# Minibinder design against a Myxococcus DUF5666 domain-containing protein

Target sequence: MRREDTGTGGSGTQTTASDADTDSTVLASVVMQGRVASVGEDRVVVRDAESGDTFNLFVTNTTRISANGKRVSPKQLSAGTPVQAAFNYIADGDTYATQIQAYPGRGR

Starting binder sequence: SKRYRIVDVELVRDKKGRFYYVIRVEDENGETMYLRTPGSAEVKTGVELTEKQFERFREFLRLIMRRYLR

Modelled complex:
């Protein structure tokens, strides 16, 4: 008679949301065509081919970056290189690149 | 502070054959507003935003819409 057996299992989290867990929520996923405007350690700036506006995209270890189908690091991208960039807009307002496909030698 | 929810996304085709999304957003008072994004941008439904997050998101959507509607 020692143990009560009808334990209520751990229910799911009942933590009432503050806004903390939504700050990393992806609100939008965007694909754009453009050119590399600049490359930083944690960022690639892409200039939109159609509007000329620039977009600062964070680059992480999960960002897939290729040049002509070969995996490259961000440092191997050159300013002016044509790219197709895919990125996520996060609820905190940041934009993170998910994929950057570069086509060096194009645009002649 | 005021809260907003992204409740629906509808794919729409304009006369030029471009696809755009029309996004229905409801505030905490049940008032509806509509935003648009290019067909190359997909927006997640069911997400609740604070007023600050919503203001930033609207500004971002205006930016990406500019390049597709000009």

The target is a DUF5666 domain-containing protein from Myxococcus, and the sequence may cover just one domain. The site has three parts: a strand running from Leu27 to Val31, an aromatic surface made of Phe55, Phe87 and Tyr89, and an acidic patch of Asp48, Glu50 and Asp53.

The 70-residue binder pairs with the strand, making backbone hydrogen bonds from its Ser40, Glu42 and Lys44 to target Val31, Ser29 and Leu27, respectively. Its helix lays Phe57, Phe60, Leu63 and Ile64 across the aromatic surface, then presents Arg66 and Arg67 to the acidic patch. Nothing here has been assayed: all structures and effects on binding are model predictions.

## The helix on the aromatic surface

Given Leu49→Phe, Leu63→Ala and Ile64→Arg, predicted binding drops sharply from that of the starting design. Originally, binder Leu49 rests on target Leu27, Leu63 on target Asp53 and Phe55, and Ile64 on the same Phe55 ring. The mutant cannot be placed reliably, so its contacts are unknown. Removing nonpolar surface and adding a charge beside the ring may be costly, but so may the extra bulk at position 49. The starting design remains the running best.

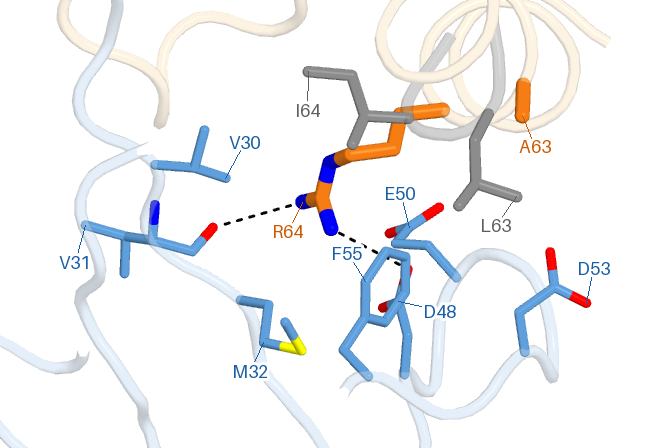
Ile64→Arg and Leu63→Ala, with old side chains in gray, new ones in orange and target residues, including Val30, Asp53 and Phe55, in blue. The close-ups each come from a single predicted structure, whose polar contacts are dashed; some don't hold up in repeat predictions, and the text doesn't count them.

Under Glu42→Pro and Leu63→Ile, modelled binding is impaired. Binder Pro42 keeps a backbone hydrogen bond to target Ser29, and Ile63 meets target Asp53 and Phe55 as leucine does, so the contacts do not explain the loss. Proline lacks an amide hydrogen and generally suits strands poorly, which makes it a plausible but unproven cause. Neither substitution is kept.

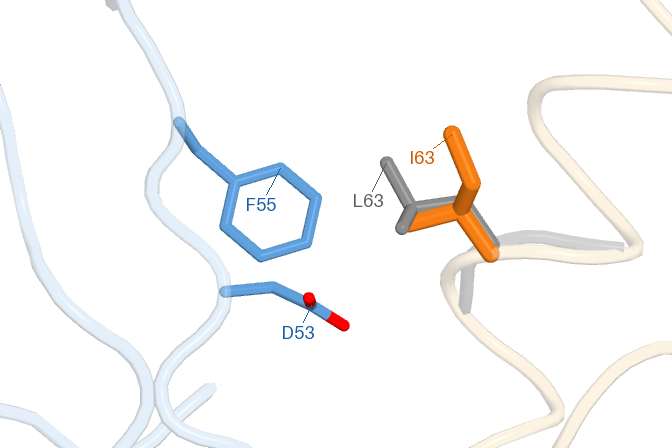
Leu63→Ile beside target Asp53 and Phe55.

The mutant with Thr50→Ile, Arg56→Gly and Phe60→Trp is predicted to bind far worse. In the running best, Thr50 has no steady target contact, Arg56 hydrogen-bonds through its backbone to target Tyr89, and Phe60 sits among target Val30, Phe87 and Tyr89. No dependable pose emerges for the mutant, which is dropped. Glycine may loosen the helix, and tryptophan may be too large for the space.

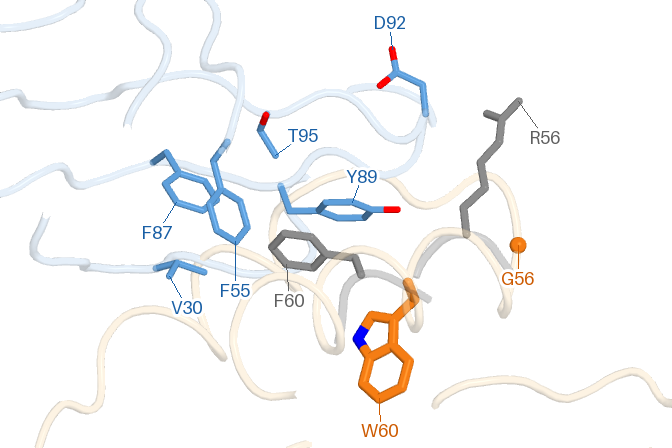
Phe60→Trp and Arg56→Gly laid onto the earlier design's pose, near target Val30, Phe87 and Tyr89.

With Ile64→Gln alone, predicted binding rises. Isoleucine lies against target Phe55, whereas glutamine only grazes that ring and target Val30, and binder Leu63 also loses its packing against the ring. Closer packing therefore does not explain the gain. Position 64 may be a partly exposed rim position that suits a long, neutral, polar side chain. This mutant becomes the running best.

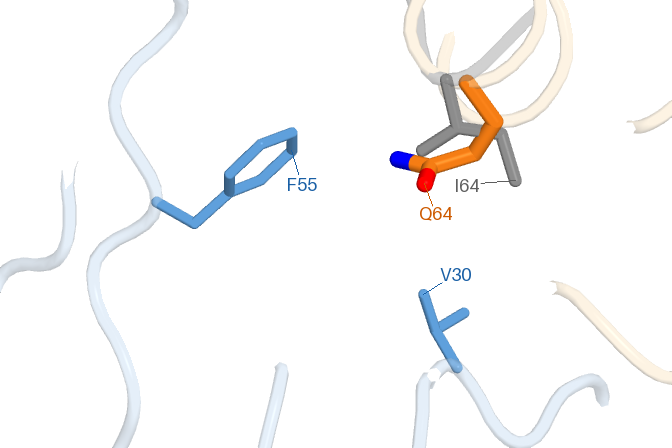
Ile64→Gln beside target Val30 and Phe55.

Under Phe57→Trp, Phe60→Trp and Arg66→Glu, computed binding is severely impaired. Binder Trp57 still touches target Leu27 and Tyr89 but loses the backbone hydrogen bond to the latter, while Trp60 adds target Ala28 to its neighbours. Glu66 gives up the salt bridge to target Asp53. The whole binder shifts, and its Ser40 unpairs from target Val31. Oversized rings and charge repulsion could both contribute, and all three substitutions are discarded.

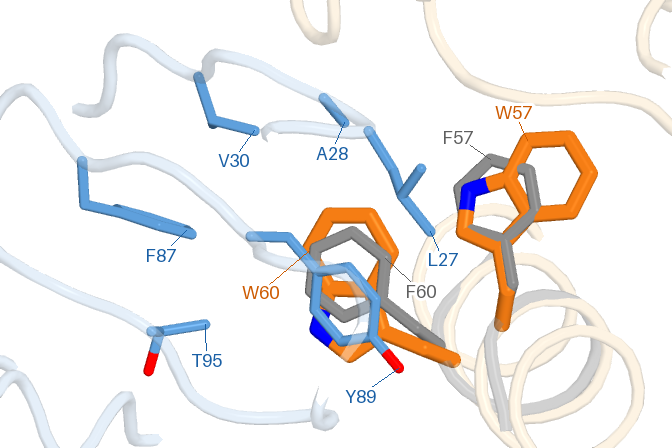
Phe60→Trp and Phe57→Trp near target Leu27, Val30, Phe87 and Tyr89, with the old binder laid onto the new pose.

For the mutant with Ala41→Val and Leu63→Ile, the interface is predicted to bind better. Binder Val41 meets target Val30 as alanine does, but with a larger side chain that favors strands. Ile63 lies against target Asp53 and Phe55, where leucine only brushes Asp53, and binder Arg67 loses some packing against target Asp48. Better nonpolar filling is a reasonable explanation, though Ile63 also appears in the earlier Pro42 mutant and neither substitution is tested alone. Both are carried forward.

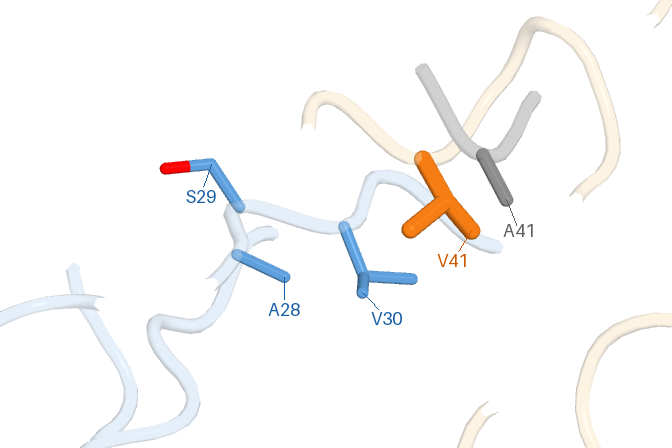
Ala41→Val opposite target Ala28, Ser29 and Val30.

Given Ile63→Leu and Gln64→Leu, expected binding drops. Both binder positions contact target Phe55 in the running best, and both leucines do too, but position 63 no longer reaches target Asp53. The result fits the earlier preference for glutamine over an aliphatic residue at 64, although the reversal at 63 may also matter. Ile63 and Gln64 stay.

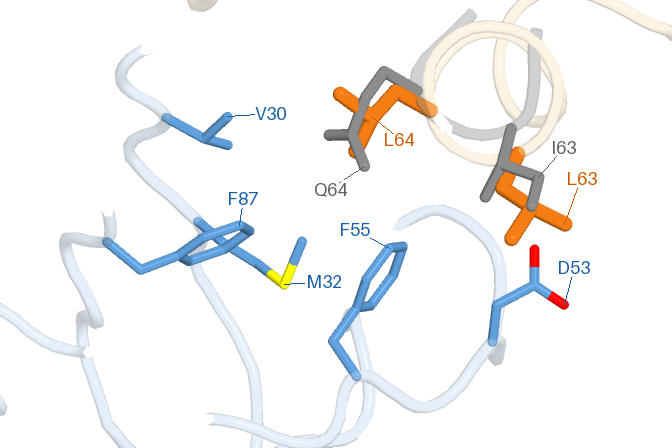
Gln64→Leu and Ile63→Leu around target Phe55, with Val30 and Asp53 nearby.

## The periphery, the strand and the acidic patch

Under Val7→Ala, modelled binding is preserved. This position lies in the binder's first strand, and neither side chain makes steady contact with the target. Binder Arg56 loses a contact with target Gly93 at no evident cost. The running best keeps Val7.

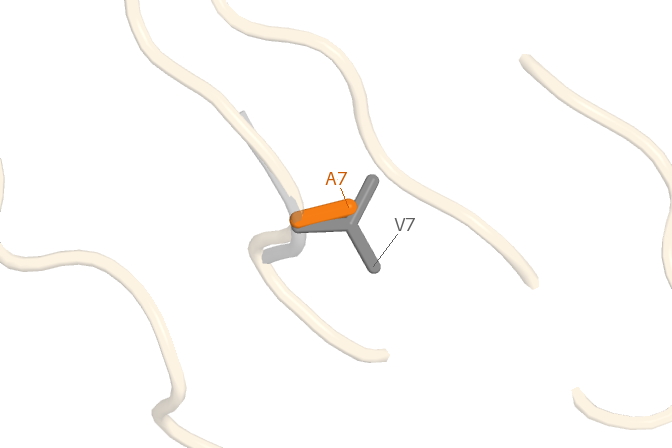
Val7→Ala, with no target residue close enough to be drawn.

The mutant with Lys44→Arg, Arg67→Lys and Arg70→Tyr is predicted to bind about as well as the running best. Binder Arg44 keeps the backbone bond to target Leu27 and adds contact with target Val26. Lys67 retains the salt bridge to target Asp48, though not the contact with Glu50, suggesting that positive charge matters more here than arginine's shape. The terminal Tyr70 loses only a faint touch on target Glu50 and Ser51. None of these is adopted.

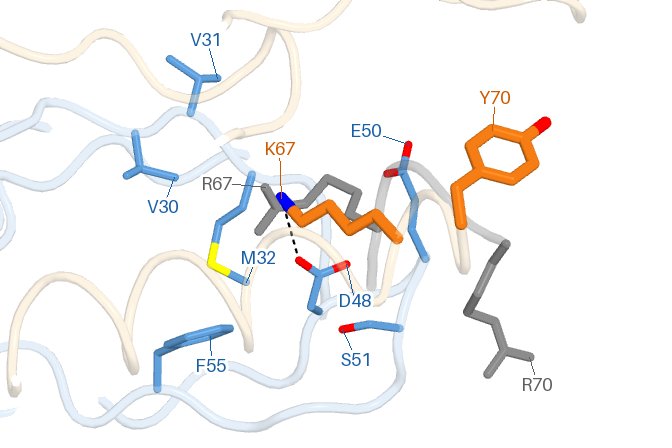
Arg67→Lys and Arg70→Tyr near target Asp48, Glu50 and Ser51.

Given Glu28→Ser, Glu42→Phe and Phe57→Tyr, predicted binding rises. Binder position 28 is in a loop with no steady target contact before or after. Phe42 keeps the backbone bond to target Ser29 and now also lies against that residue. Tyr57 preserves phenylalanine's contacts with target Leu27, Ala28 and Tyr89, and its hydroxyl adds a hydrogen bond to the Leu27 backbone. Either new contact could help, as could removing two negative charges from a binder facing an acidic site. All three substitutions enter the running best.

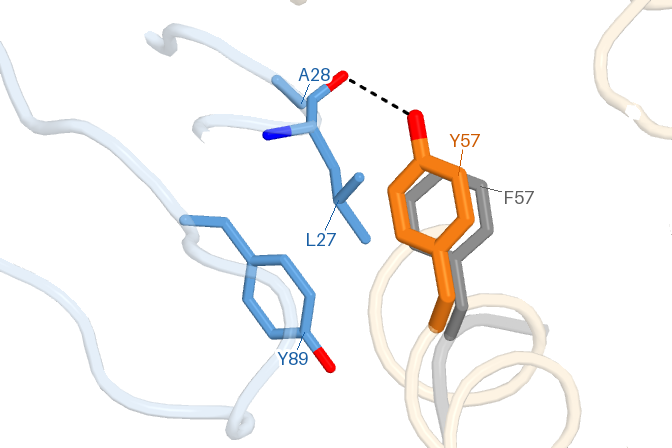
Phe57→Tyr among target Leu27, Ala28 and Tyr89.

Under Phe42→Pro, Arg56→Asn and Arg67→Glu, computed binding is greatly impaired. In the running best, Phe42 pairs with target Ser29, Arg56 hydrogen-bonds to the backbone of target Ala91, and Arg67 forms a salt bridge with target Asp48. The mutant's placement is too uncertain to assign contacts. Glutamate would probably be repelled by the acidic patch, and proline may disturb the strand. The mutant is set aside.

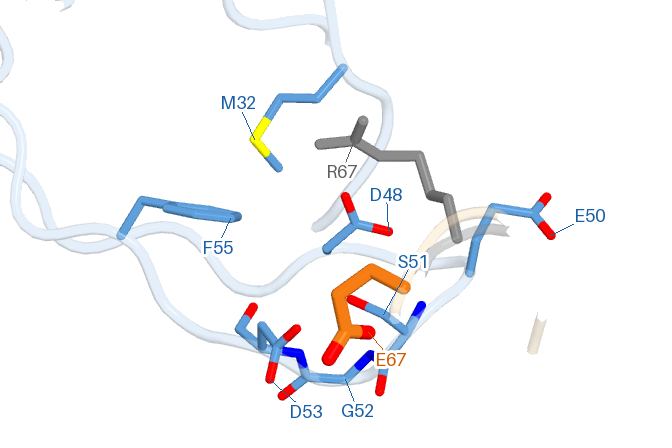
Arg67→Glu laid onto the earlier design's pose, near target Asp48, Glu50 and Asp53.

For the Arg3→Asn mutant, the interface is expected to bind much as before. Binder Arg3, in the first strand, only skims target Asp19 and Ala20, and the shorter asparagine makes no lasting contact. The charge here seems to contribute little, and the running best is unchanged.

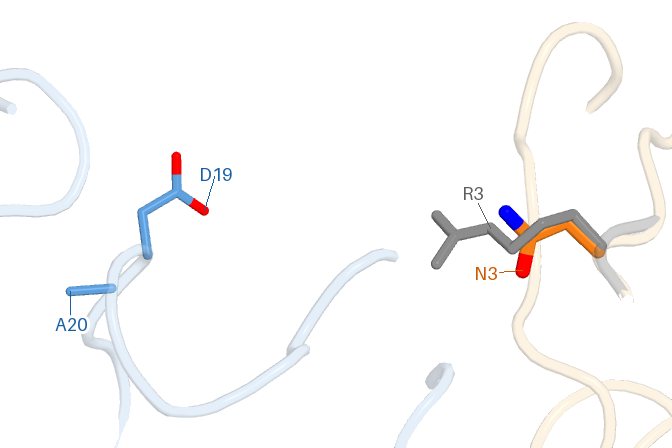
Arg3→Asn near target Asp19 and Ala20.

## The paired strand and its surroundings

With Ser40→Thr, Phe42→Lys and Glu48→Thr, predicted binding stays level. Binder Thr40 and Lys42 maintain the backbone bonds to target Val31 and Ser29, although the ring's packing against Ser29 is gone. Binder position 48 trades a glancing contact with target Asp19 for one with Ala20. The pairing appears not to need an aromatic residue at 42. These substitutions are not carried forward.

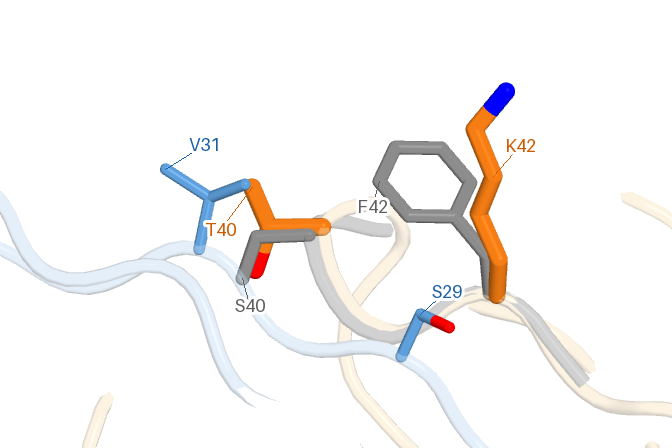
Phe42→Lys and Ser40→Thr opposite target Ser29 and Val31.

Under Ser40→Tyr, Val41→His and Gln53→Ser, modelled binding is heavily impaired. In the running best, Ser40 pairs with target Val31, Val41 rests on target Val30, and the helix residue Gln53 lightly touches target Asp23 and Ala91. The model finds no convincing arrangement for the mutant. A bulky ring at 40 and a polar one facing Val30 may disrupt this end of the pairing. None of the three is kept.

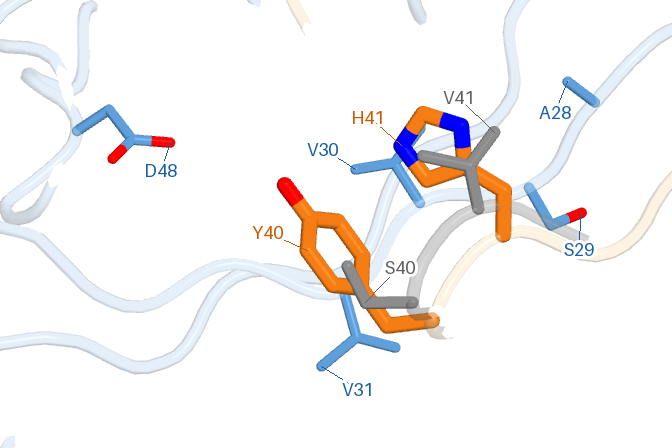
Ser40→Tyr and Val41→His laid onto the earlier design's pose, beside target Ser29, Val30 and Val31.

The mutant with Ser40→Tyr and Phe42→Glu is predicted to bind much worse. Binder Tyr40 leans on target Val30 and loses the backbone bond to Val31, while Glu42 keeps only its backbone bond to target Ser29. In the helix, Ile63 and Gln64 come away from target Phe55, and Tyr57 from target Ala28. Tyrosine at 40 is the likelier cause, since earlier designs accommodate Glu42, but the two effects are not separated. The running best stands.

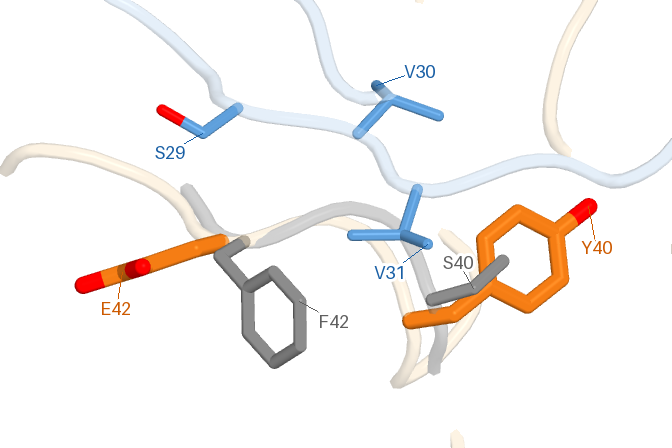
Phe42→Glu and Ser40→Tyr along target Ser29, Val30 and Val31.

Given Arg3→Leu, computed binding holds steady. Like asparagine, leucine gives up the marginal contact with target Asp19 and Ala20. A polar and a nonpolar replacement behave alike, so binder position 3 probably has little role at the interface. Arg3 is retained.

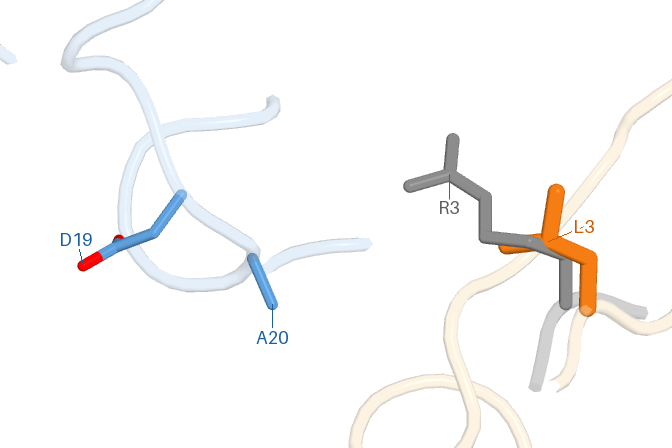
Arg3→Leu near target Asp19 and Ala20.

Under Lys44→Gln, predicted binding is preserved. In this binder loop, glutamine keeps both the backbone bond and the packing with target Leu27, losing only the contact with target Thr25. Together with the Arg44 mutant, this suggests that the backbone matters more here than the charge. The running best keeps Lys44.

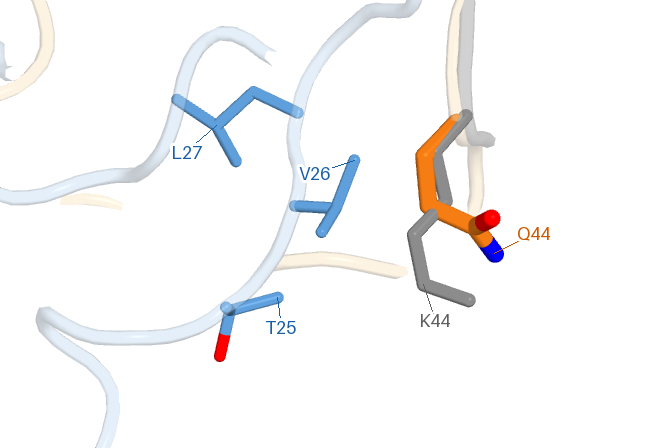
Lys44→Gln beside target Thr25, Val26 and Leu27.

## The end of the helix at the acidic patch

For the mutant with Gln64→Asn and Arg67→Tyr, the interface is predicted to bind far worse. Binder Tyr67 lies against target Ser51, giving up the salt bridge to target Asp48 and the contact with Glu50. The shorter Asn64 hardly reaches target Phe55, and binder Ile63 loses that ring too. Both the missing charge and the reduced reach may contribute, and neither substitution is kept.

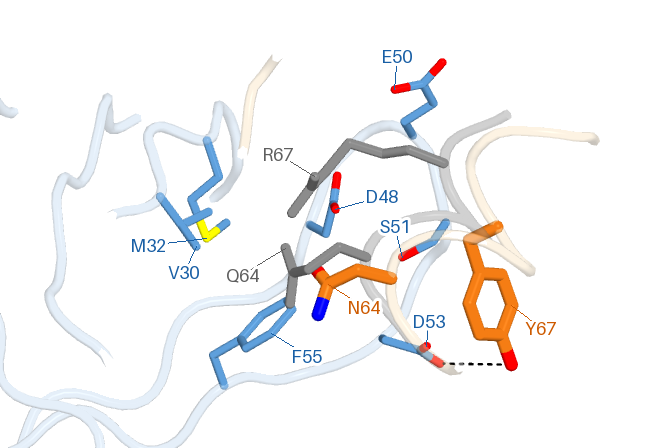
Arg67→Tyr and Gln64→Asn near target Asp48, Glu50, Ser51 and Phe55.

Given Phe42→Met and Arg67→Thr, modelled binding falls steeply. Binder Met42 keeps the backbone bond to target Ser29, but Thr67 forms no salt bridge and only grazes target Glu50 and Ser51. The binder shifts, separating its Ser40 from target Val31 and its Ile63 from target Phe55. Because position 42 accepts lysine in an earlier mutant, the lost salt bridge is the more probable cause. The mutant is not adopted.

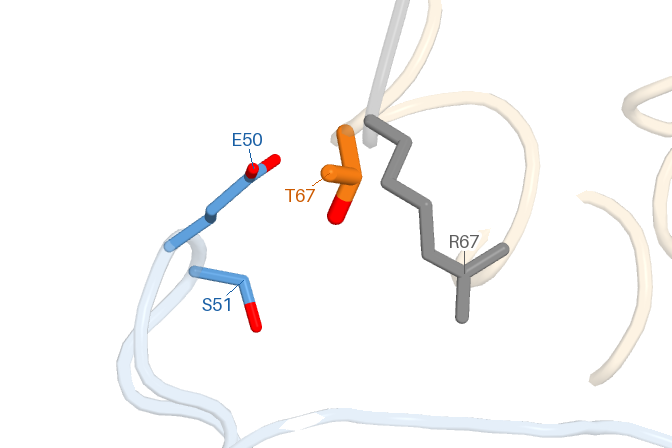
Arg67→Thr near target Glu50 and Ser51, with the old binder laid onto the new pose.

## The whole interface

The best design overall carries Glu28→Ser, Ala41→Val, Glu42→Phe, Phe57→Tyr, Leu63→Ile and Ile64→Gln. It is predicted to bind far better than the starting design, and its interface is modelled with confidence.

Final binder sequence: SKRYRIVDVELVRDKKGRFYYVIRVEDSNGETMYLRTPGSVFVKTGVELTEKQFERYREFLRIQMRRYLR

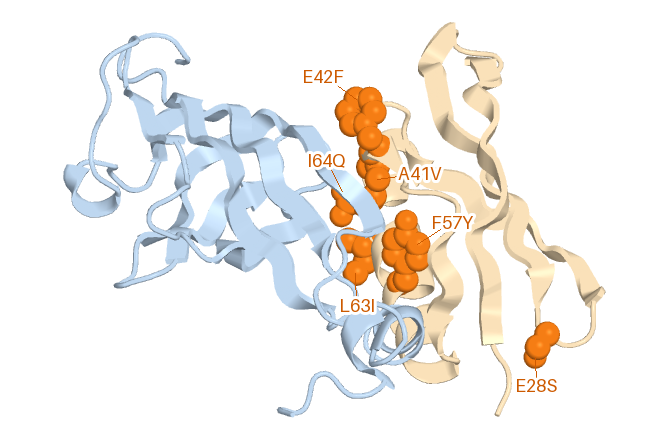
The final complex, with the target in pale blue, the binder in pale orange and the side chains that differ from the start as orange spheres.

Along the target's strand, the predictions favor backbone pairing from binder positions 40, 42 and 44 to target Val31, Ser29 and Leu27. Position 40 suits a small residue such as serine or threonine, and 41 a compact nonpolar one such as valine against target Val30. There is more freedom at 42, which accepts phenylalanine or lysine, and at 44, which accepts lysine, arginine or glutamine.

On the binder's helix, they favor tyrosine at 57 to pack and hydrogen-bond at target Leu27, and phenylalanine at 60 among target Val30, Phe87 and Tyr89. Isoleucine at 63 and glutamine at 64 are the preferred pair beside target Phe55. The helix should end with positive side chains: arginine at 66 for target Asp53, and arginine or lysine at 67 for target Asp48.

The binder residues to avoid are tyrosine at 40, histidine at 41, proline at 42, tryptophan at 57 or 60, aliphatic residues at 64, acidic residues at 66 or 67, and uncharged ones at 67. Most of these cautions come from mutants with several substitutions, so they describe combinations that the predictions disfavor and are less certain for any single residue.